# Substitutions in a minibinder against an Aspergillus PEBP-like protein

The target is a PEBP-like protein from Aspergillus.

Target sequence: MPTNFNVDRAMAVIRNEHRKLLTLTFSSHFIYPGQFVSKRDAAHPPRMSFPRLKGNGTYMIVCLDLDAPFPSCRVLGPKCHWIQSGLEPIMSENGHFFLRVAAPFIANYVGPNPLPGSSPHRYLFILYEQPAGFEITRSSPTGGKKMGVWSRLRFDLDGWAREIGLGPVVGANYFVSK

Starting binder sequence: QRSLVDRYKSALRQLRDRVADPSALDSFLALVQQAADDDDDDDDDDEDRRSLQRLFKIFARHSGVSPEVTDALLAQ

All structures and binding changes described here are computational predictions, not experimental observations.

## 1. p.Ser27Glu

With p.Ser27Glu, the modelled interaction gets weaker, so the starting design remains the baseline, the best design so far. Ser27, on binder helix 2, lies against target Pro69 and Phe70, whereas the variant cannot be placed reliably. A carboxylate may be an awkward neighbour for these nonpolar rings.

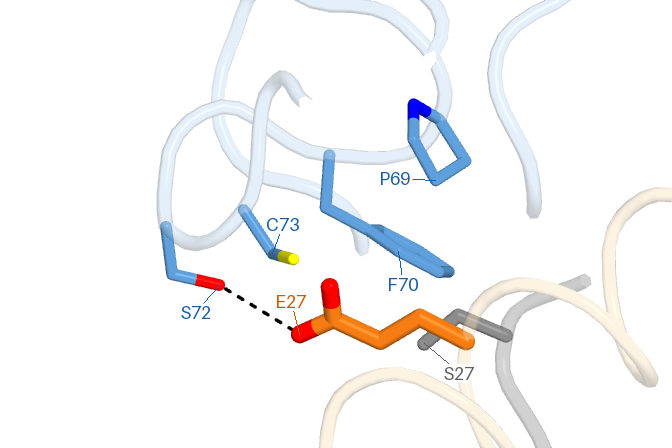
The p.Ser27Glu site near target Pro69, Phe70, Ser72 and Cys73, with the old side chain gray, the new one orange and target residues blue. Here and below, any dashes link polar atoms that lie close in one sampled model; the text counts only contacts that most of the models share.

## 2. p.Ala11Leu + p.Ser27Glu

The pair p.Ala11Leu + p.Ser27Glu comes out about level with the baseline in the prediction and is not kept. Binder position 11, on helix 1, has no stable target contact as either residue. Glu27 retains target Phe70 but not Pro69, and binder Ala35 loses target Val149. The contacts do not explain why Leu11 offsets the glutamate.

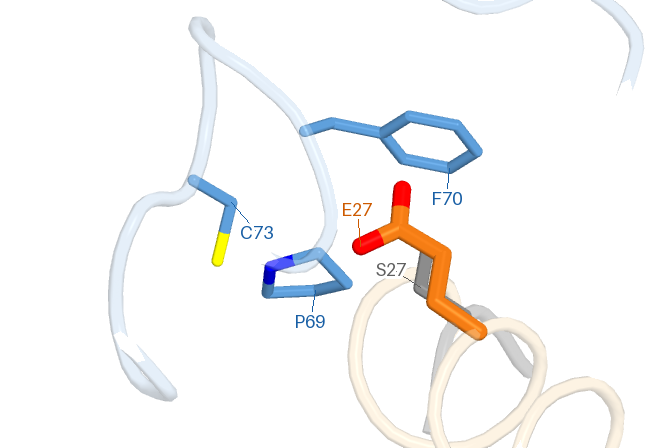
The p.Ser27Glu site beside target Pro69, Phe70 and Cys73.

## 3. p.Asp48Val + p.Arg54Trp

The variant p.Asp48Val + p.Arg54Trp is predicted to bind far worse. On baseline helix 3, Asp48 rests against target Trp150 and Arg54 hydrogen-bonds to the backbone of target Leu153. Making both hydrophobic leaves no dependable binding arrangement. This stretch may need polar side chains, though either substitution could be responsible.

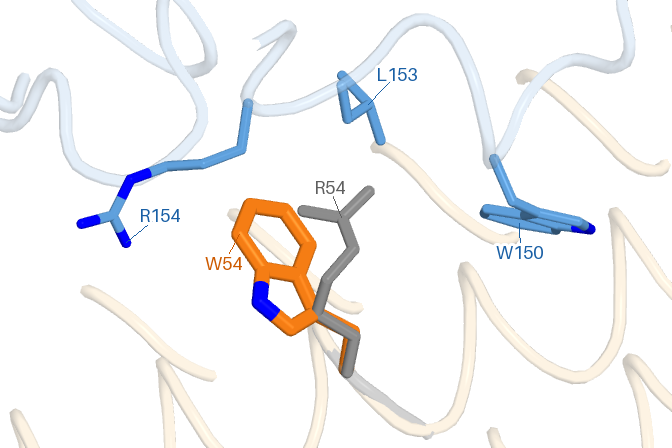
The p.Arg54Trp substitution overlaid on the earlier pose, with target Trp150, Leu153 and Arg154.

## 4. p.Leu55Asn

With p.Leu55Asn, the design is expected to be a much weaker binder. Leu55, on binder helix 3, nestles among target Trp150, Leu153 and Arg154. The variant finds no convincing fit, probably because a small polar amide cannot cover this largely nonpolar patch.

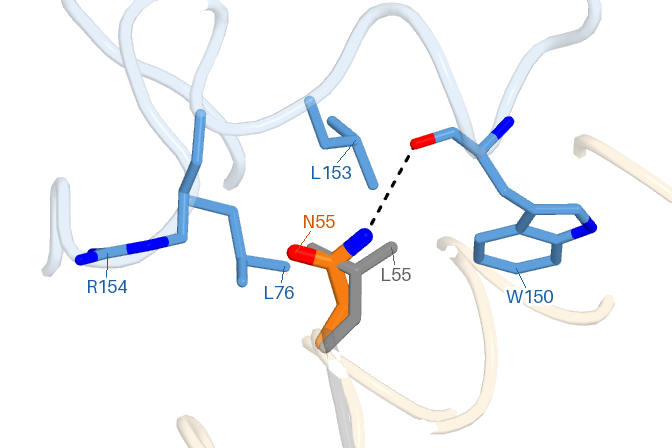
The p.Leu55Asn site among target Leu76, Trp150, Leu153 and Arg154.

## 5. p.Leu55Tyr

The substitution p.Leu55Tyr makes the modelled interaction stronger and enters the baseline. Tyrosine keeps leucine's partners, reaches target Leu76 and hydrogen-bonds to the backbone of target Trp150 and Leu153. The site appears to suit a ring that covers nonpolar surface and carries a hydroxyl for the main chain.

The binder also shifts: its Asp21 hydrogen-bonds to target Ser72, and its Ser23 and Ala24 meet target Phe70. In exchange, binder Gln34 leaves target Asn113 and Leu115, and binder Ser51 loses its hydrogen bond to target Ser151.

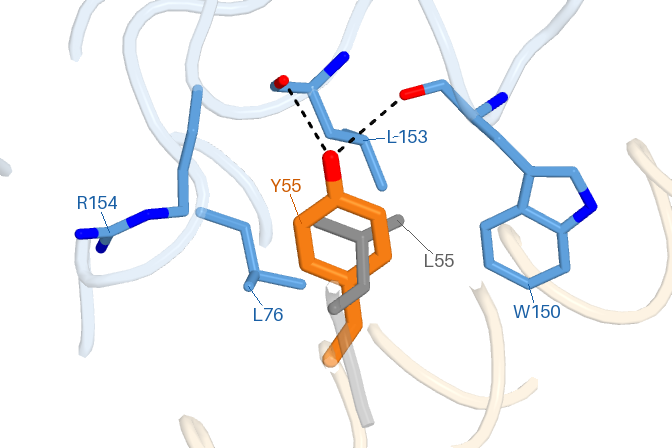
The p.Leu55Tyr site among target Leu76, Trp150, Leu153 and Arg154.

## 6. p.Leu4Val

The p.Leu4Val variant is superior by the score and becomes the baseline. Leu4, on binder helix 1, touches target Trp150, while the shorter valine has no lasting contact. Binder Asp21 now sits against target Ser72, and binder Ala30 against target Leu115. The benefit may be indirect, with less bulk letting the binder settle differently.

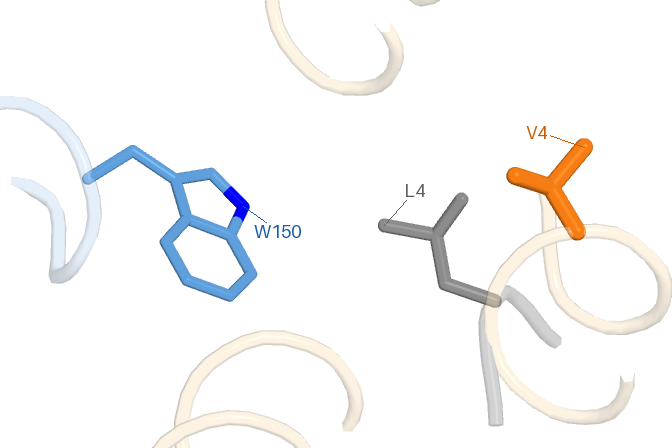
The p.Leu4Val site with target Trp150.

## 7. p.Phe28Leu + p.Val32Glu

Together, p.Phe28Leu + p.Val32Glu come out far behind in the prediction. On baseline helix 2, Phe28 covers target Pro69 and Leu76, and Val32 meets target Trp150. The variant's placement is uncertain. Losing the aromatic ring or putting a charge beside tryptophan could each disrupt this hydrophobic face.

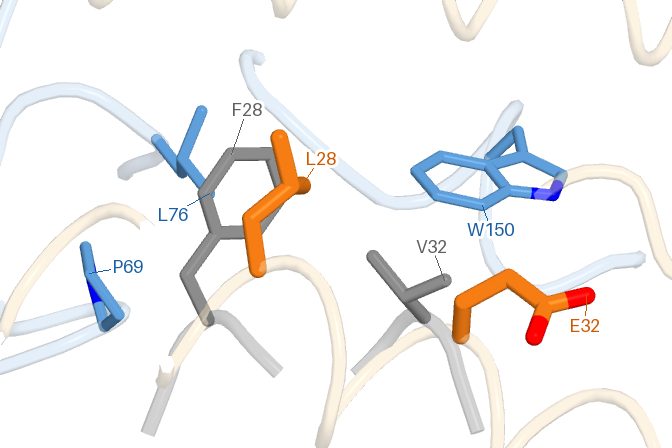
The p.Phe28Leu + p.Val32Glu sites with target Pro69, Leu76 and Trp150.

## 8. p.Ala24Gly + p.Asp26Glu + p.Phe59Asn

With p.Ala24Gly + p.Asp26Glu + p.Phe59Asn, the modelled interaction gets much weaker, and no reliable complex emerges. In the baseline, Ala24 touches target Phe70, Asp26 grazes target Leu115, and Phe59 on helix 3 lies against target Pro69 and Cys73. Glycine may loosen helix 2 and asparagine removes nonpolar surface, but the individual effects are unresolved.

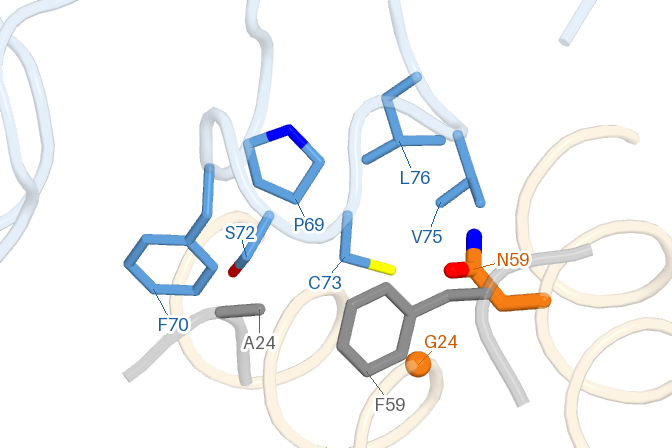
The p.Phe59Asn + p.Ala24Gly sites with target Pro69, Phe70, Cys73 and their neighbours.

## 9. p.Leu31Tyr + p.Ser51His

The combination p.Leu31Tyr + p.Ser51His is predicted to bind better, and both substitutions carry forward. On helix 2, Tyr31 keeps target Pro69 and Leu153 and adds Leu115. On helix 3, His51 keeps target Trp150 and adds Ser151. Either larger side chain may fill the interface more fully.

The binder repositions, so that its Gln34 and Asp38 hydrogen-bond to target Asn113 and its Asp39 meets target Val149. Binder Asp21 and Ser23 release target Ser72 and Phe70, respectively.

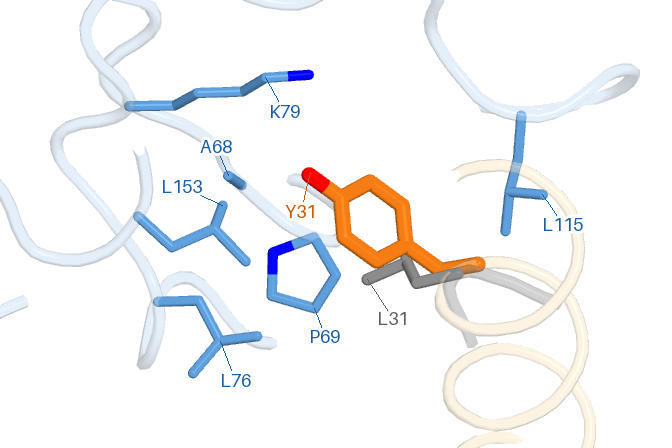
The p.Leu31Tyr site, with the old binder overlaid on the new pose, near target Pro69, Leu76, Leu115 and Leu153.

## 10. p.Val32Ala + p.Asp38Asn + p.Asp39Asn

By the score, p.Val32Ala + p.Asp38Asn + p.Asp39Asn is far inferior. Ala32 rests on target Trp150, which valine only brushes, but Asn38 loses target Asn113 and Asn39 loses target Val149. The binder moves, also breaking the bond from its Gln34 to target Asn113. Negative charge around the end of helix 2 may help hold this edge, although the alanine could contribute to the loss.

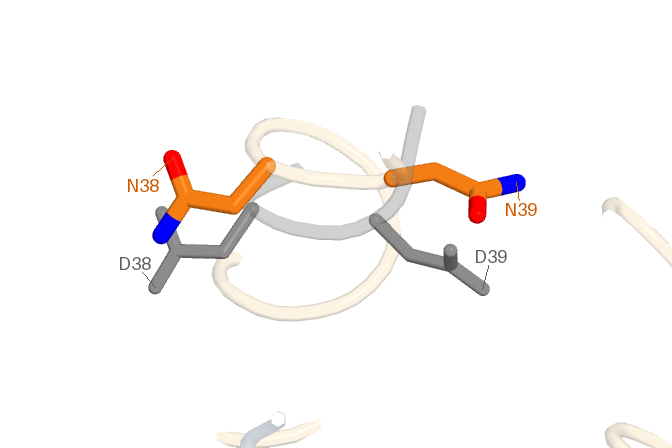
The p.Asp39Asn + p.Asp38Asn sites, with the old binder overlaid on the new pose.

## 11. p.Gln1Val + p.Ile58Gln

A design carrying p.Gln1Val + p.Ile58Gln is expected to be a far weaker binder and has no well-defined position on the target. The baseline's terminal Gln1 only skims target Trp150, whereas Ile58 on helix 3 lies against target Val75 and Arg154. Losing that branched hydrophobic side chain is the likelier cause, though it is not tested alone.

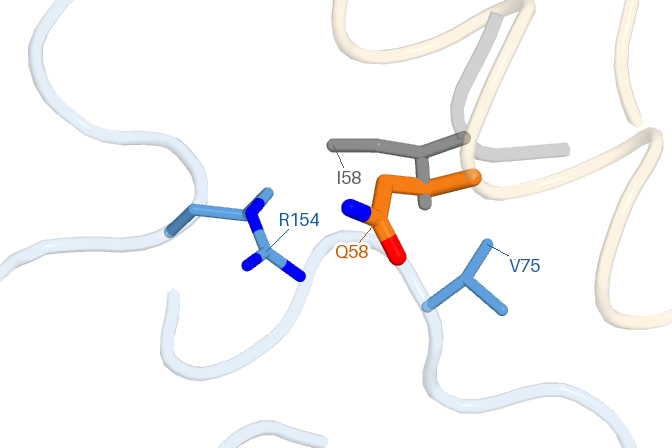
The p.Ile58Gln site with target Val75 and Arg154.

## 12. p.Ala36Glu + p.Asp39Glu + p.Glu47Ile

The set p.Ala36Glu + p.Asp39Glu + p.Glu47Ile falls far behind in the prediction. Binder position 36 loses its faint contact with target Trp150. Loop position 39 gives up target Val149, and position 47 on helix 3 its light touch on target Ser151; both now merely graze Trp150. Despite some new packing elsewhere, binder Gln34 loses its bond to the target Asn113 backbone. These losses may matter, but no single substitution can be blamed.

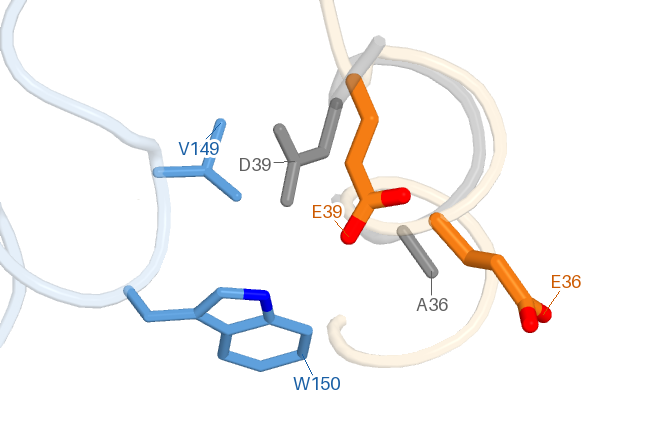
The p.Asp39Glu + p.Ala36Glu sites with target Val149 and Trp150.

## 13. p.Asp43Glu

With p.Asp43Glu, the modelled interaction is essentially unchanged, and the baseline stands. Asp43, in a binder loop, has no consistent partner, and glutamate only just reaches target Ser151. Keeping the same charge at the periphery plausibly changes little.

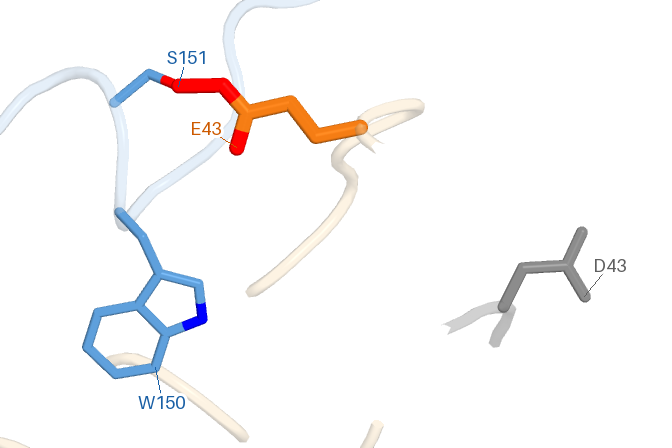
The p.Asp43Glu site near target Trp150 and Ser151, with the old binder overlaid on the new pose.

## 14. p.Gln1Ser + p.Ala24Leu + p.Asp38Glu

The variant p.Gln1Ser + p.Ala24Leu + p.Asp38Glu comes out ahead in the prediction and becomes the baseline. Ser1 drops a marginal contact with target Trp150. Leu24 keeps target Phe70 and extends to Cys73. Glu38 retains the hydrogen bond to target Asn113, lies against that residue and forms a salt bridge with target Lys79.

Binder Asp39 also gains a bond to the target Val149 backbone, while binder Tyr31 and Phe59 lose target Leu115 and Cys73, respectively. Longer reach at both ends of helix 2 may explain the gain, but the contributions are not separated.

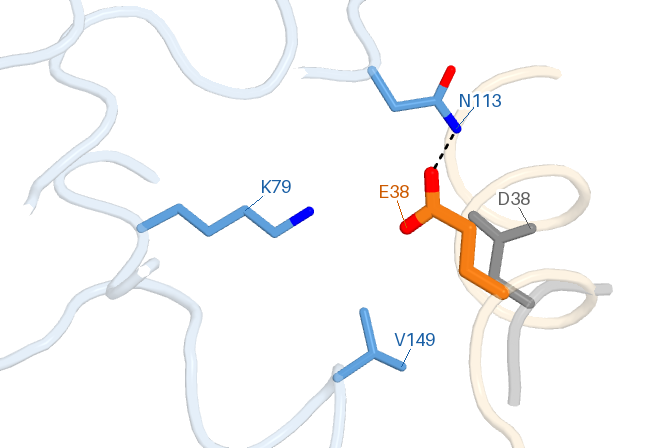
The p.Asp38Glu site with target Lys79, Asn113 and Val149.

## 15. p.Arg2Gln + p.Val19Ala + p.Ser27Glu

With p.Arg2Gln + p.Val19Ala + p.Ser27Glu, the design is predicted to bind worse. Binder positions 2 and 19 lack stable target contacts before and after, and position 27 keeps target Phe70. Neighbouring binder Phe28 trades target Leu76 for Phe70, Cys73 and Val75, and binder His62 loses target Cys73. Glutamate may disturb local packing, though the other substitutions could act indirectly.

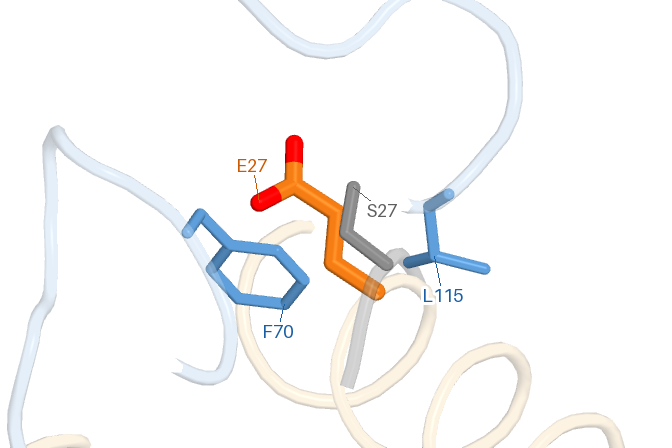
The p.Ser27Glu site with target Phe70 and Leu115.

## 16. p.Asp43Glu

On the current baseline, p.Asp43Glu is about equal by the score and is not adopted. Aspartate brushes target Gly148, whereas glutamate lies against it and hydrogen-bonds to its backbone and to target Ser151. Binder Glu47 loses its own bond to Ser151, so the changes may cancel.

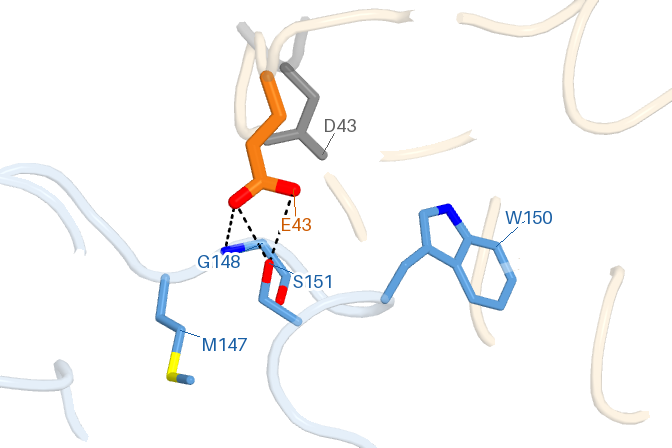
The p.Asp43Glu site with target Met147, Gly148, Trp150 and Ser151.

## 17. p.Tyr31Val + p.His51Tyr

The pair p.Tyr31Val + p.His51Tyr makes the modelled interaction much weaker. Val31 keeps target Pro69 but exchanges Leu153 for Leu76. Tyr51 still touches target Trp150 and Ser151, without histidine's hydrogen bond. Packing rearranges elsewhere, with binder Leu24 losing target Phe70 and binder Phe28 losing target Pro69. Reduced bulk at 31, the missing bond at 51, or both may be responsible.

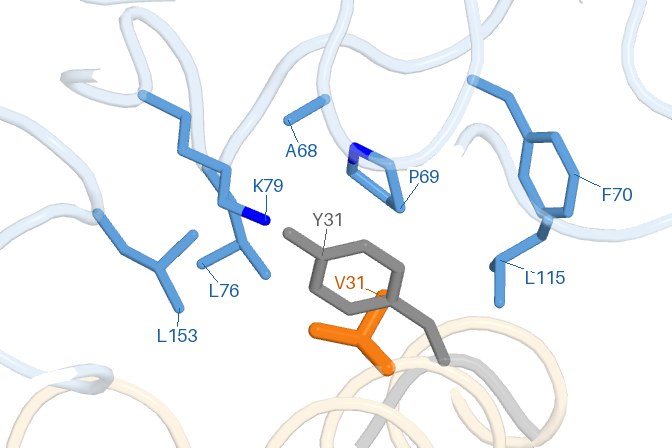
The p.Tyr31Val site with target Pro69, Leu76, Leu153 and their neighbours.

## 18. p.Glu47His + p.Tyr55Trp

The variant p.Glu47His + p.Tyr55Trp is expected to be a much weaker binder. His47 preserves the hydrogen bond to target Ser151. Trp55 still bonds to the target Trp150 backbone, but loses its packing against that residue and its bond to the target Leu153 backbone. The bulkier indole, lacking a hydroxyl, probably fits less well, although removing the charge at 47 may also count.

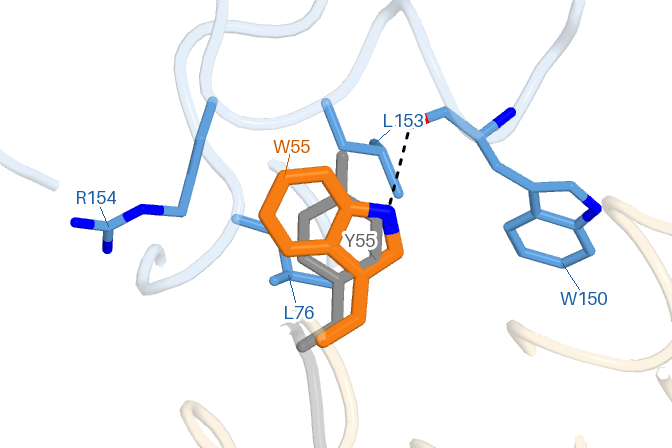
The p.Tyr55Trp site among target Leu76, Trp150, Leu153 and Arg154.

## The resulting design

The best design carries p.Gln1Ser + p.Leu4Val + p.Ala24Leu + p.Leu31Tyr + p.Asp38Glu + p.Ser51His + p.Leu55Tyr. It is predicted to bind far better than the starting design, with a confidently modelled interface.

Final binder sequence: SRSVVDRYKSALRQLRDRVADPSLLDSFLAYVQQAADEDDDDDDDDEDRRHLQRYFKIFARHSGVSPEVTDALLAQ

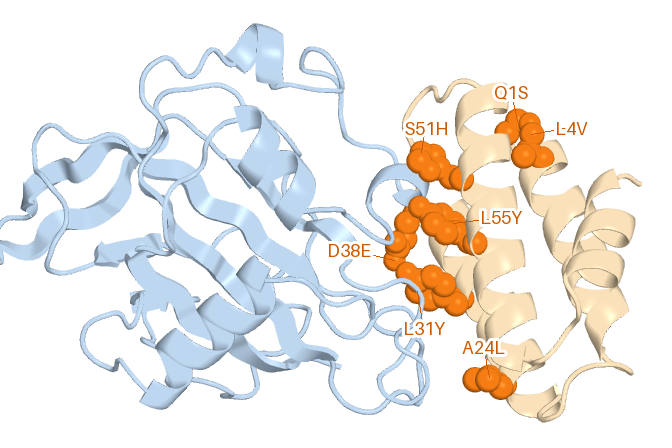
The whole final complex, with the target pale blue, the binder pale orange and side chains that differ from the start as orange spheres.

## What this target wants from a binder

The predictions favor a hydrophobic and aromatic face on binder helices 2 and 3. Binder Leu24, Phe28, Tyr31 and Ile58 together cover target Pro69, Phe70, Cys73, Val75, Leu76 and Leu153. The clearest preference is for tyrosine at binder position 55, which combines packing with backbone hydrogen bonds to target Trp150 and Leu153. Valine is also preferred to leucine at binder position 4.

Around that face, the predictions favor polar groups that reach a partner: binder Glu38 for target Lys79 and Asn113, Asp39 for the target Val149 backbone, and His51 for target Ser151. Support for these comes from combined substitutions.

They disfavor asparagine at binder position 55 and, less consistently, glutamate at 27. Combined variants also argue against polar residues at 58 and 59, charge at 32, neutralizing 38 and 39, shrinking 31, and tryptophan at 55. Extra loop contacts, as at binder position 43, do not necessarily improve predicted binding.